The target is a PIN domain-containing protein from bacteria, shown as a chain that may be only one domain of it: MSMVDANIILRYLLDDHAELSPKAAEILEQQTVTLPIEAACEVVYVLQKVYTVDRKTIQQQLTDLLNEALVTMNKPDVFLKALEYYSTSSLDFVDTVLCAYHTVEKQEIFTFDNKLNQFIRRADPSADTL

The binder is a nanobody, with both chains numbered sequentially from their first residue; it starts as: QVQLQESGGGLVQPGGSLRLSCAASGSDFGLYHFGWYRQAPGKQREQVATIFTGRLIEYADSVKGRFTISRDNAKNTVYLQMNSLKPEDTAVYYCNARLYGGFALVDESWGQGTQVTVSS

In silico complex, binder last:
Amino acid sequence: MSMVDANIILRYLLDDHAELSPKAAEILEQQTVTLPIEAACEVVYVLQKVYTVDRKTIQQQLTDLLNEALVTMNKPDVFLKALEYYSTSSLDFVDTVLCAYHTVEKQEIFTFDNKLNQFIRRADPSADTL
Amino acid sequence: QVQLQESGGGLVQPGGSLRLSCAASGSDFGLYHFGWYRQAPGKQREQVATIFTGRLIEYADSVKGRFTISRDNAKNTVYLQMNSLKPEDTAVYYCNARLYGGFALVDESWGQGTQVTVSS
Repeated sequence: MSMVDANIILRYLLDDHAELSPKAAEILEQQTVTLPIEAACEVVYVLQKVYTVDRKTIQQQLTDLLNEALVTMNKPDVFLKALEYYSTSSLDFVDTVLCAYHTVEKQEIFTFDNKLNQFIRRADPSADTL
Repeated sequence: QVQLQESGGGLVQPGGSLRLSCAASGSDFGLYHFGWYRQAPGKQREQVATIFTGRLIEYADSVKGRFTISRDNAKNTVYLQMNSLKPEDTAVYYCNARLYGGFALVDESWGQGTQVTVSS
């Protein structure tokens, strides 16, 4: 089983490196690879903060990677829900992953972040929050 | 470093169309991210459209469905097709080019701008 890091994904999506971008495309298109959530979080961060890509575009691009089977992930339903929350809120992506775990897998989330607690309560009024 | 020159601006009636061109000179055109920005009198410059290489394209909400950014690597030219123009699209339109290396901006260039005026 092969994994990819954030840079493989970034060079593929941005297609902005003469040598590394074609190699990234070959890797994603010719074999089955796993994108770990840690790398996906870095991809989201870099696209937003370094390249100033808006949240809905980031959501669409990463959703397309999964739908086109260019990557696999351990918990694709959690990841897709996190992207949905990310595109419709001002939360950092990591916080939206926590919200997605709550929604998709019924995980109880403990946080001191009032913004995150308010978001969880709106998404699930029955949730206990701190 | 890349140099940019816009053309194609002008006066057009509401509902009309224009195509802006941005000619780029320099090497490695295919590795640059390009964008169109606009600035109306008394307002801040705002993003209109960005084409990162040809795979990733982004539009401002106000122009989605009406404007199309594209690039022609053979002609080293970026285009902005503007359809269904409205008076609020009146602005100076600027071409922008950015090159990144190692997640840092390495080169950025702006064109001189081309005026688009939408009025009856």

Every structure and every outcome below was computed from a modelled interface, not measured, so each verdict on binding is a prediction.

## Trial 1: G30D + R55F + E58Y

This variant changed G30 in CDR1 and R55 and E58 in CDR2 of the starting design. For the G30D + R55F + E58Y variant, predicted binding to the target probably deteriorates, and by a large margin, so the starting design remained the running best. G30 had made only marginal contact with the target's D15. R55 hydrogen-bonded to Y12 and packed against Y12 and L13, while E58 sat over V53 and D54 and hydrogen-bonded to the D54 backbone. The model found no reliable placement for the variant, so its new contacts can't be read. One possible reason is that phenylalanine can't replace arginine's charge and hydrogen bonding, but the three mutations were not separated.

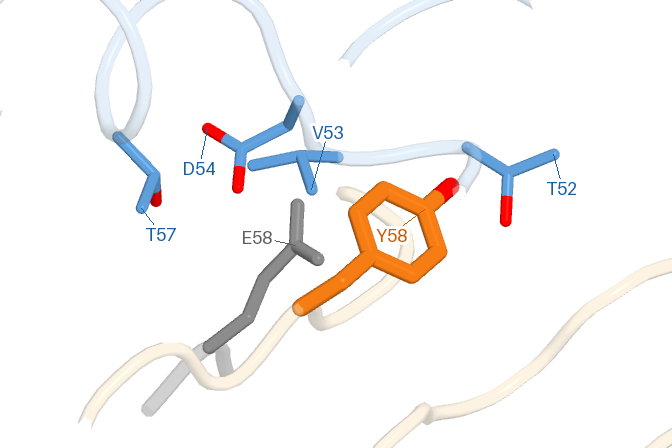
Close-up of E58Y, with the old side chain in gray, the new one in orange and target residues T52, V53, D54 and T57 in blue. These views use one predicted model apiece and draw its polar contacts as dashes; only those that persist from model to model count as bonds in the text.

## Trial 2: T53V + L56N + E58I

All three mutations fell in CDR2 of the starting design. The T53V + L56N + E58I variant binds the target far worse, probably, by the model's prediction, and it was not carried forward. T53 had hydrogen-bonded to the backbone of L14 and touched L14, D15 and D16. L56 had packed on T57 and Q61, and E58 had held the D54 backbone. No trustworthy pose came out for the variant. Valine and isoleucine lack the polar groups of the residues they replaced, which may have cost those hydrogen bonds, though the share of each mutation is unknown.

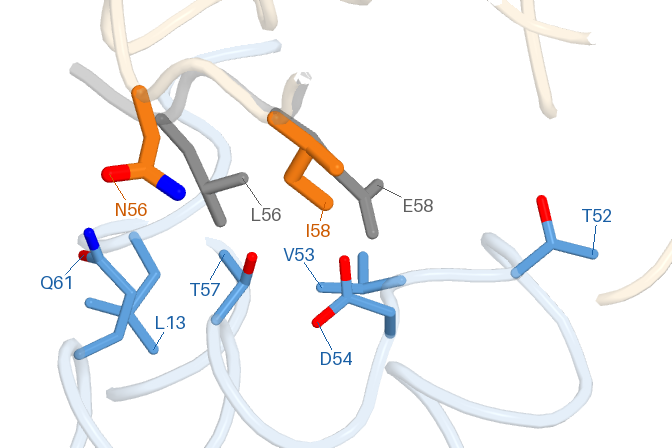
L56N and E58I, laid onto the earlier design's pose, near target residues L13, T52, V53, D54, T57 and Q61.

## Trial 3: L31V + Y100H + F103N

Here L31 in CDR1 changed together with Y100 and F103 in CDR3. Predicted binding strength for the L31V + Y100H + F103N variant seems lower than for the running best, which was still the starting design and stayed so. L31 had packed on D16, H17 and A18 in a target loop. Y100 had rested on V50 and Y51, and F103 on L10, V46 and Y51, all on target helices. The variant's own contacts could not be modelled with confidence. Small, polar asparagine is a plausible weak point among those largely greasy neighbors, but the trial doesn't isolate it.

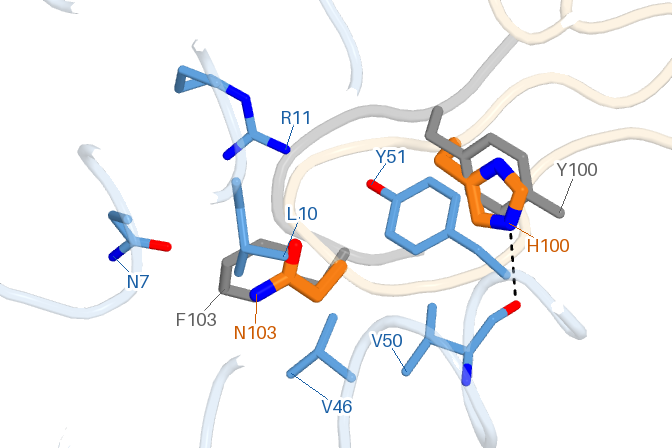
Close-up of F103N and Y100H beside target residues N7, L10, R11, V46, V50 and Y51.

## Trial 4: E58N

This single mutation tested E58, in CDR2 of the starting design. For the E58N variant, predicted binding to the target probably persists unchanged, and the starting design was kept. E58 had packed on V53 and D54 and hydrogen-bonded to the D54 backbone, despite carrying the same negative charge as D54. N58 kept all of that contact and added a hydrogen bond to T57, while the binder's K64 gained a salt bridge with D54. Removing the like charge probably suits this spot, yet the extra contacts brought no predicted gain.

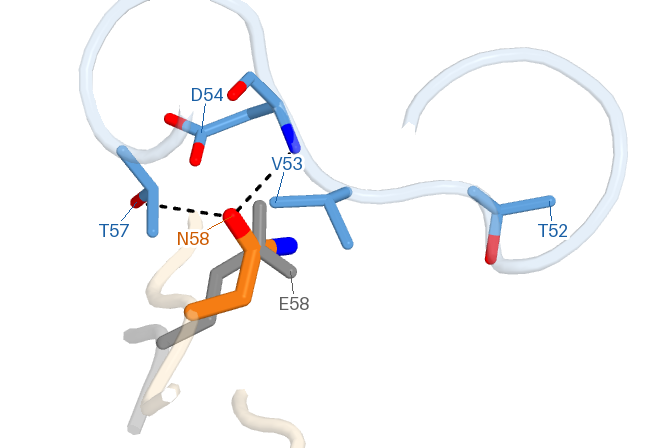
Close-up of E58N with target residues T52, V53, D54 and T57.

## Trial 5: Y100I

Y100, in CDR3 of the starting design, was changed alone. The Y100I variant binds the target far worse, probably, according to the prediction, so the starting design held its place. Y100 had packed against V50 and Y51 on a target helix. The model gave no dependable pose with I100, so what it touches is unknown. Isoleucine is greasy but has no aromatic ring to set against Y51, and that loss may matter here.

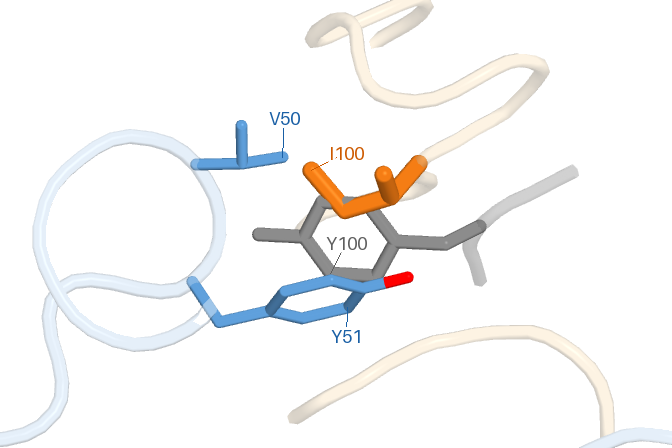
Close-up of Y100I with target residues V50 and Y51.

## Trial 6: L56M + Y100H + F103Y

This variant joined one CDR2 mutation, L56M, to two in CDR3, again on the starting design. Predicted binding strength for the L56M + Y100H + F103Y variant seems far higher than for the running best, and it became the new running best. L56 had touched T57 and Q61; M56 kept both and added L13, L14 and V53. H100 held on to Y51 but gave up V50, and Y103 made only light contact with V50 and Y51. Nearby, E58 gained a hydrogen bond to T57, while F52 lost L14 and T53 lost D15. Methionine's long, flexible side chain may help explain the wider contact, but the three mutations share the credit. Y100H had also appeared in the losing third trial, so its companions evidently matter.

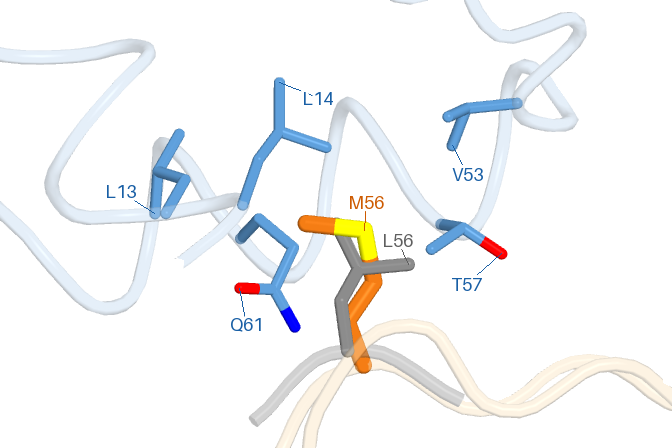
Close-up of L56M with target residues L13, L14, V53, T57 and Q61.

## Trial 7: T53S

The next mutation changed T53, in CDR2 of the new running best. For the T53S variant, predicted binding to the target probably improves, and S53 was carried forward. T53 had only been packing on L14; S53 kept that contact and hydrogen-bonded to the backbone of L13. F52 regained L14, and R55 regained both its packing and its hydrogen bond with Y12. L31 lost D16 and M56 lost V53 in exchange. Serine keeps threonine's hydroxyl with less bulk, which may let it sit more easily against the target.

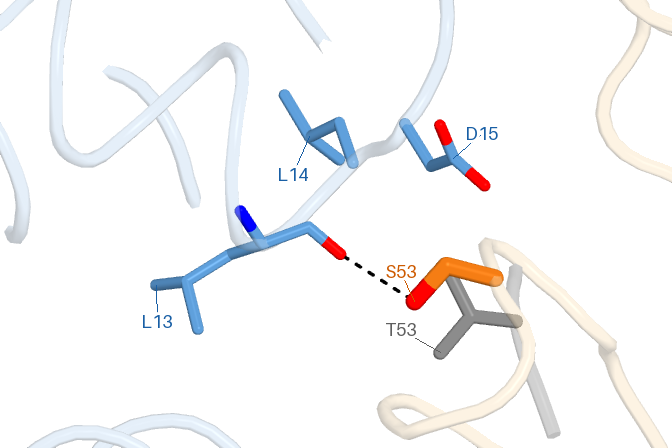
Close-up of T53S with target residues L13, L14 and D15.

## Trial 8: M56L + E58Q + A104V

Two CDR2 mutations and one in CDR3 were made to the running best. The M56L + E58Q + A104V variant binds the target about equally, probably, as predicted, and the running best stayed. L56 kept L13 and Q61 but lost L14 and T57. Q58 hydrogen-bonded to the backbones of T52 and D54 and still packed on V53 and T57, though it gave up E58's hydrogen bond to T57. A104 had hardly met V50, and V104 made no lasting contact. Neutral glutamine avoids the like charge beside D54, which may offset what was lost.

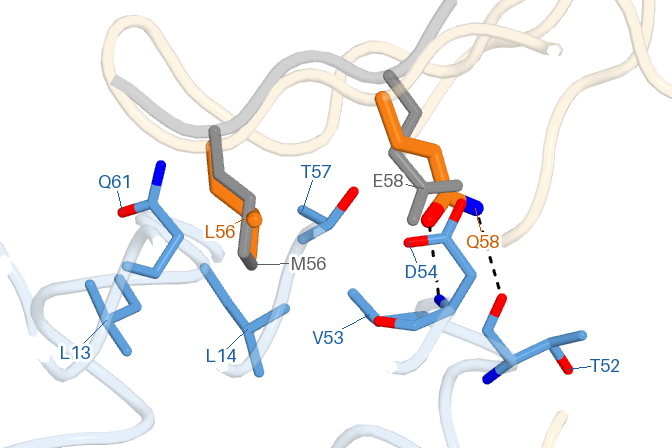
Close-up of M56L and E58Q with target residues L13, L14, T52, V53, D54, T57 and Q61.

## Trial 9: M56L

This time M56L was made alone on the running best. Predicted binding strength for the M56L variant seems level with the running best, which was retained. L56 again touched L13 and Q61 without L14 or T57. R55 lost a hydrogen bond to Q61, and F52 gained packing on Y51. Both side chains are hydrophobic and similar in size, which may be why the swap is tolerated. Methionine's broader contact therefore doesn't show a clear advantage by itself in this design.

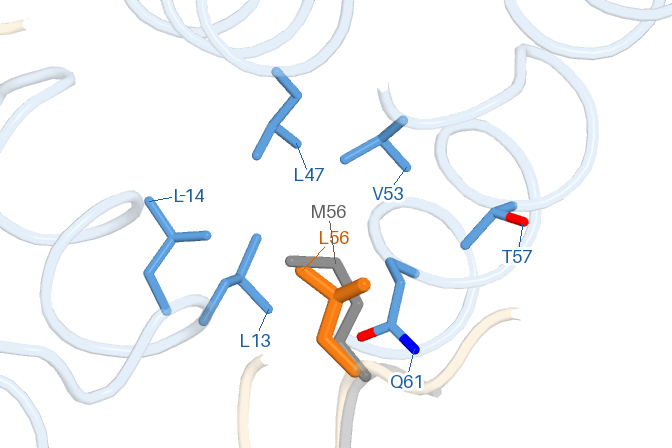
Close-up of M56L with target residues L13, L14, L47, V53, T57 and Q61.

## Trial 10: G30S + M56L + E58Q

G30 in CDR1 changed alongside the two CDR2 positions. For the G30S + M56L + E58Q variant, predicted binding to the target probably persists unchanged, so the running best was not replaced. S30, like G30, only grazed D15. L56 kept L13 and Q61, and Q58 again hydrogen-bonded to the backbones of T52 and D54. F52 also picked up Y51. A small polar residue at position 30 seems harmless, probably because the site lies at the margin of the contact.

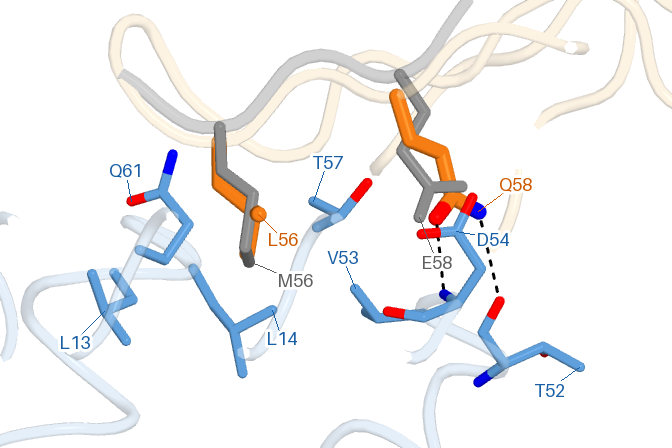
Close-up of M56L and E58Q, from the variant that also carries G30S, with target residues L13, L14, T52, V53, D54, T57 and Q61.

## Trial 11: F52I + S53L + Y103D

Two neighboring CDR2 residues and one in CDR3 were changed on the running best. The F52I + S53L + Y103D variant binds the target far worse, probably, the model predicts, and it was dropped. F52 had packed on L14 and V53, S53 had hydrogen-bonded to the L13 backbone, and Y103 had by now settled against L10, V46 and V50. No pose was reliable enough to show the replacements' contacts. A charged aspartate is a likely misfit among three hydrophobic target residues, and leucine can't make serine's hydrogen bond, but the damage can't be divided between them.

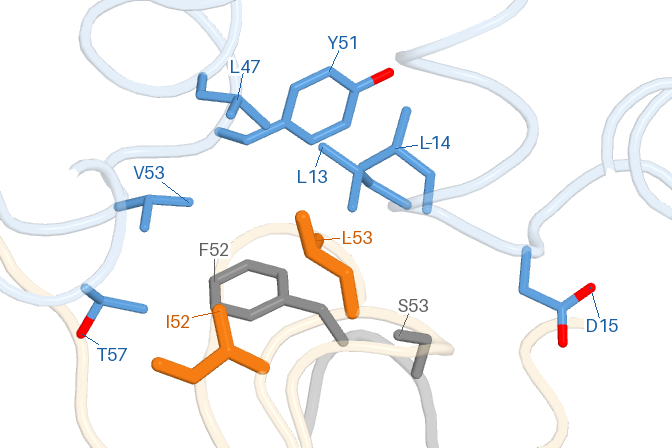
Close-up of S53L and F52I with target residues L13, L14, D15, L47, Y51, V53 and T57.

## Trial 12: D107E

D107 lies in CDR3, and this mutation was made alone. Predicted binding strength for the D107E variant seems level with the running best, which stayed as it was. Neither D107 nor E107 made steady contact with the target. The mutation also keeps the negative charge and adds only a little length, so a neutral result is unsurprising.

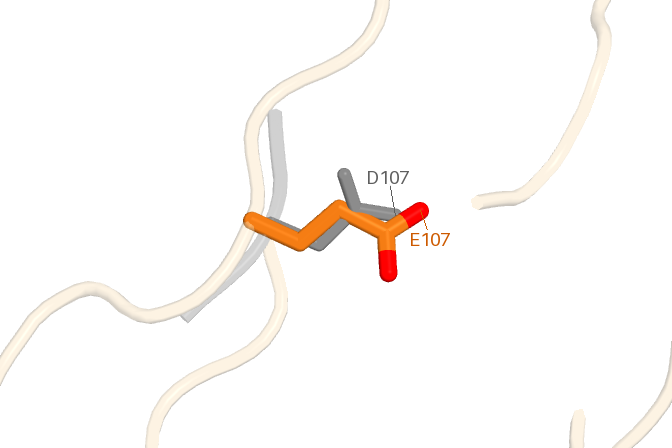
Close-up of D107E, where no target residue is close enough to be drawn.

## Trial 13: L31I + H33G + R98F

Two CDR1 residues changed here, with R98 near the start of CDR3. For the L31I + H33G + R98F variant, predicted binding to the target probably deteriorates, and severely, leaving the running best in place. I31 kept L31's packing on H17 and A18 and added D16. H33 had hydrogen-bonded to the L14 backbone and packed on L14, D16 and Y51; G33 made no steady contact. R98's slight touch on T52 also vanished. Glycine has no side chain to fill histidine's role, so H33G is the likeliest culprit, though it was not tested alone.

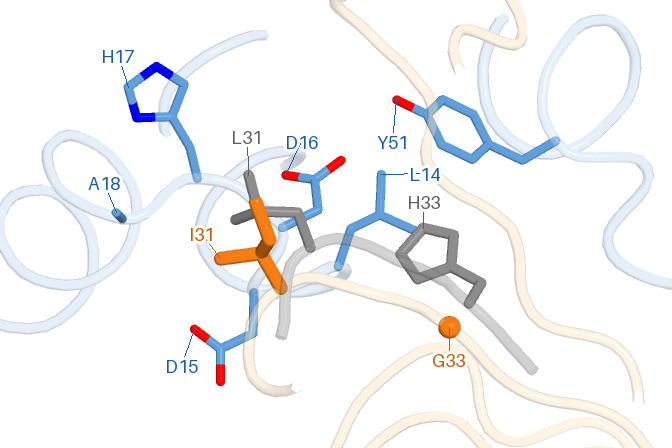
Close-up of L31I and H33G with target residues L14, D15, D16, H17, A18 and Y51.

## Trial 14: S53G + R55K + Y103F

This variant changed two CDR2 residues and Y103 in CDR3. The S53G + R55K + Y103F variant binds the target far worse, probably, in the model's prediction, so none of its mutations was kept. R55 had formed a salt bridge with E68, hydrogen bonds to Y12 and Q61, and packing on Y12; K55 merely brushed Y12. G53 lost the hydrogen bond to the L13 backbone, and F103 kept V50 but lost L10 and V46. Lysine shares arginine's positive charge but has fewer hydrogen-bonding groups, which may contribute. The three losses remain entangled.

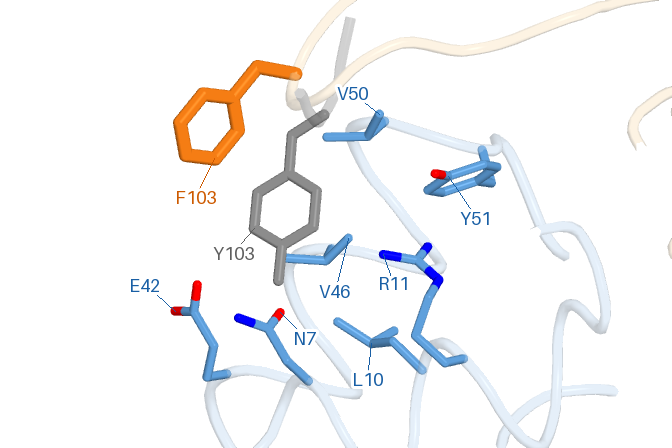
Close-up of Y103F with target residues N7, L10, R11, E42, V46, V50 and Y51.

## Trial 15: H100W

H100, in CDR3 of the running best, was changed alone. Predicted binding strength for the H100W variant seems lower than for the running best, and H100 was kept. H100 had hydrogen-bonded to the V50 backbone and packed on Y51. W100 packed on both V50 and Y51 but lost that hydrogen bond. L31 gained D16, and the backbone of G102 hydrogen-bonded to Y51. The extra contacts evidently didn't compensate; tryptophan's bulk or the lost hydrogen bond may be to blame.

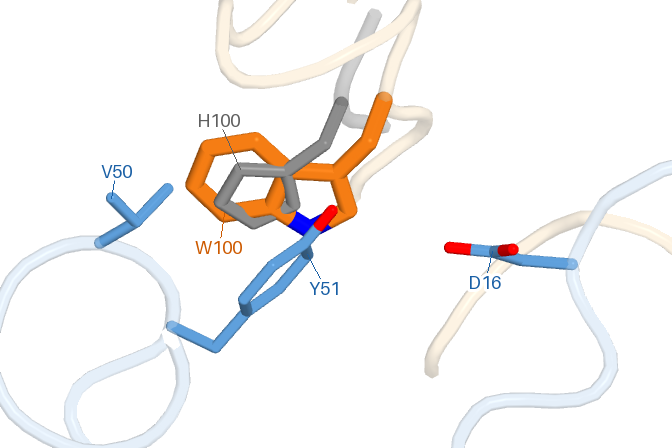
Close-up of H100W with target residues D16, V50 and Y51.

## Trial 16: L31G + E58L + Y103R

One residue from each CDR loop changed in this variant. For the L31G + E58L + Y103R variant, predicted binding to the target probably deteriorates, again by a large margin, and the running best stood. R103 gained a salt bridge with E42 and a hydrogen bond to N7, and kept V46 and V50, but lost L10. G31 gave up H17 and A18 for a faint touch on D16. L58 kept V53 and T57 but lost its hydrogen bonds and D54, and H100 lost its hydrogen bond to V50. Swapping polar glutamate for greasy leucine may have hurt, but no single mutation can be blamed.

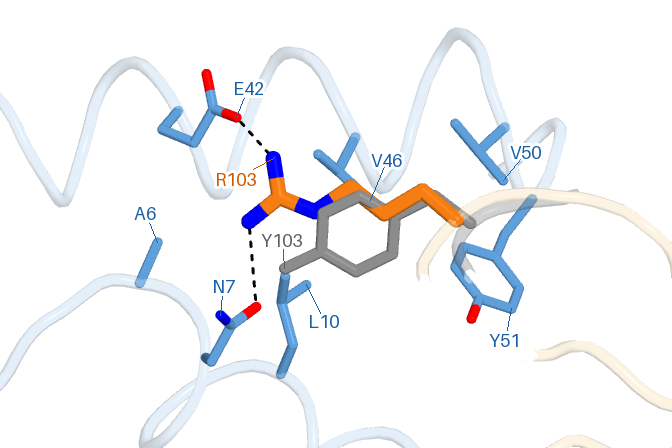
Close-up of Y103R with target residues A6, N7, L10, E42, V46, V50 and Y51.

## Trial 17: F52W

F52, in CDR2 of the running best, was the only residue changed. The F52W variant binds the target about equally, probably, by prediction, and F52 was retained. W52 packed on L14 and V53 just as F52 had. Around it, M56 exchanged T57 for V53, and E58 lost V53. Both residues are large, hydrophobic aromatics, which probably explains why either serves here.

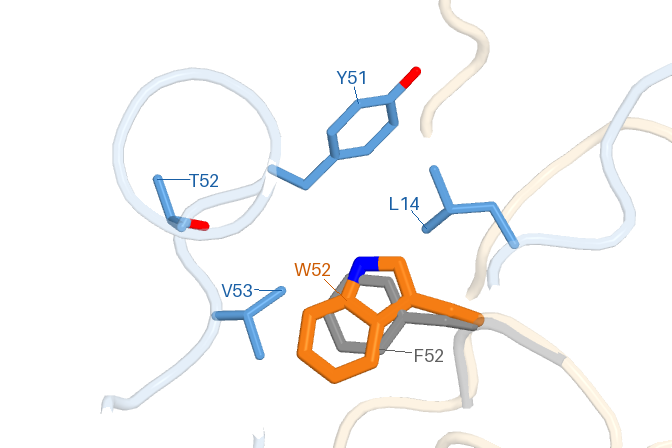
Close-up of F52W with target residues L14, Y51, T52 and V53.

## The final design

The best design is the one from the T53S trial, carrying T53S + L56M + Y100H + F103Y relative to the start. It is predicted to bind far better than the starting design, with a confident modelled interface: QVQLQESGGGLVQPGGSLRLSCAASGSDFGLYHFGWYRQAPGKQREQVATIFSGRMIEYADSVKGRFTISRDNAKNTVYLQMNSLKPEDTAVYYCNARLHGGYALVDESWGQGTQVTVSS

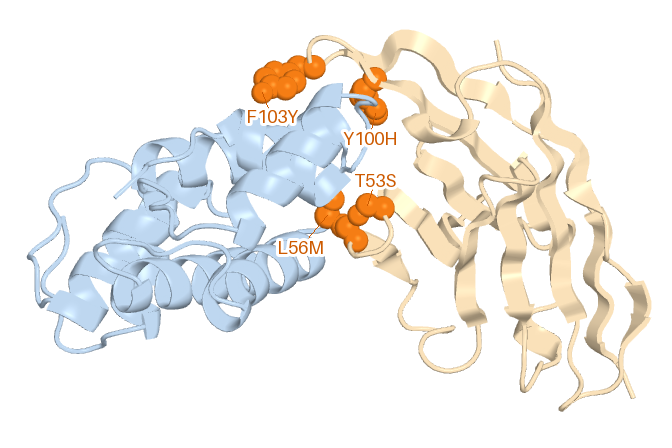
The whole final complex, with the target in pale blue, the binder in pale orange and the side chains that differ from the start as orange spheres.

## What this target wants from a binder

The predictions favor a CDR2 that mixes polar and hydrophobic side chains. Position 53 favors a small hydroxyl residue, serine over threonine; valine, leucine and glycine appeared only in losing combinations. Position 55 favors arginine, which reaches Y12, Q61 and E68, and neither phenylalanine nor lysine appeared in a variant that held up. Position 52 accepts phenylalanine or tryptophan against L14 and V53. Position 56 accepts methionine or leucine. Position 58 favors a polar residue near D54 and T57: glutamate, asparagine and glutamine all held up, while tyrosine, isoleucine and leucine came only in losing groups.

In CDR3, position 100 favors histidine beside V50 and Y51 in the final design. Isoleucine in the starting design and tryptophan in the later one each did worse alone. Position 103 favors tyrosine against L10, V46 and V50; asparagine, aspartate, arginine and even phenylalanine all sat in losing combinations, so caution is wise there. In CDR1, H33 looks worth keeping for its contacts with L14, D16 and Y51, and a hydrophobic residue at 31 suits H17 and A18, though neither was tested alone.

Above all, the predictions advise against giving up polar contacts at 53 and 55, or placing a charge at 103 in the hope that a new salt bridge will pay for it. Changes at the margin, such as G30S or D107E, are expected to matter little.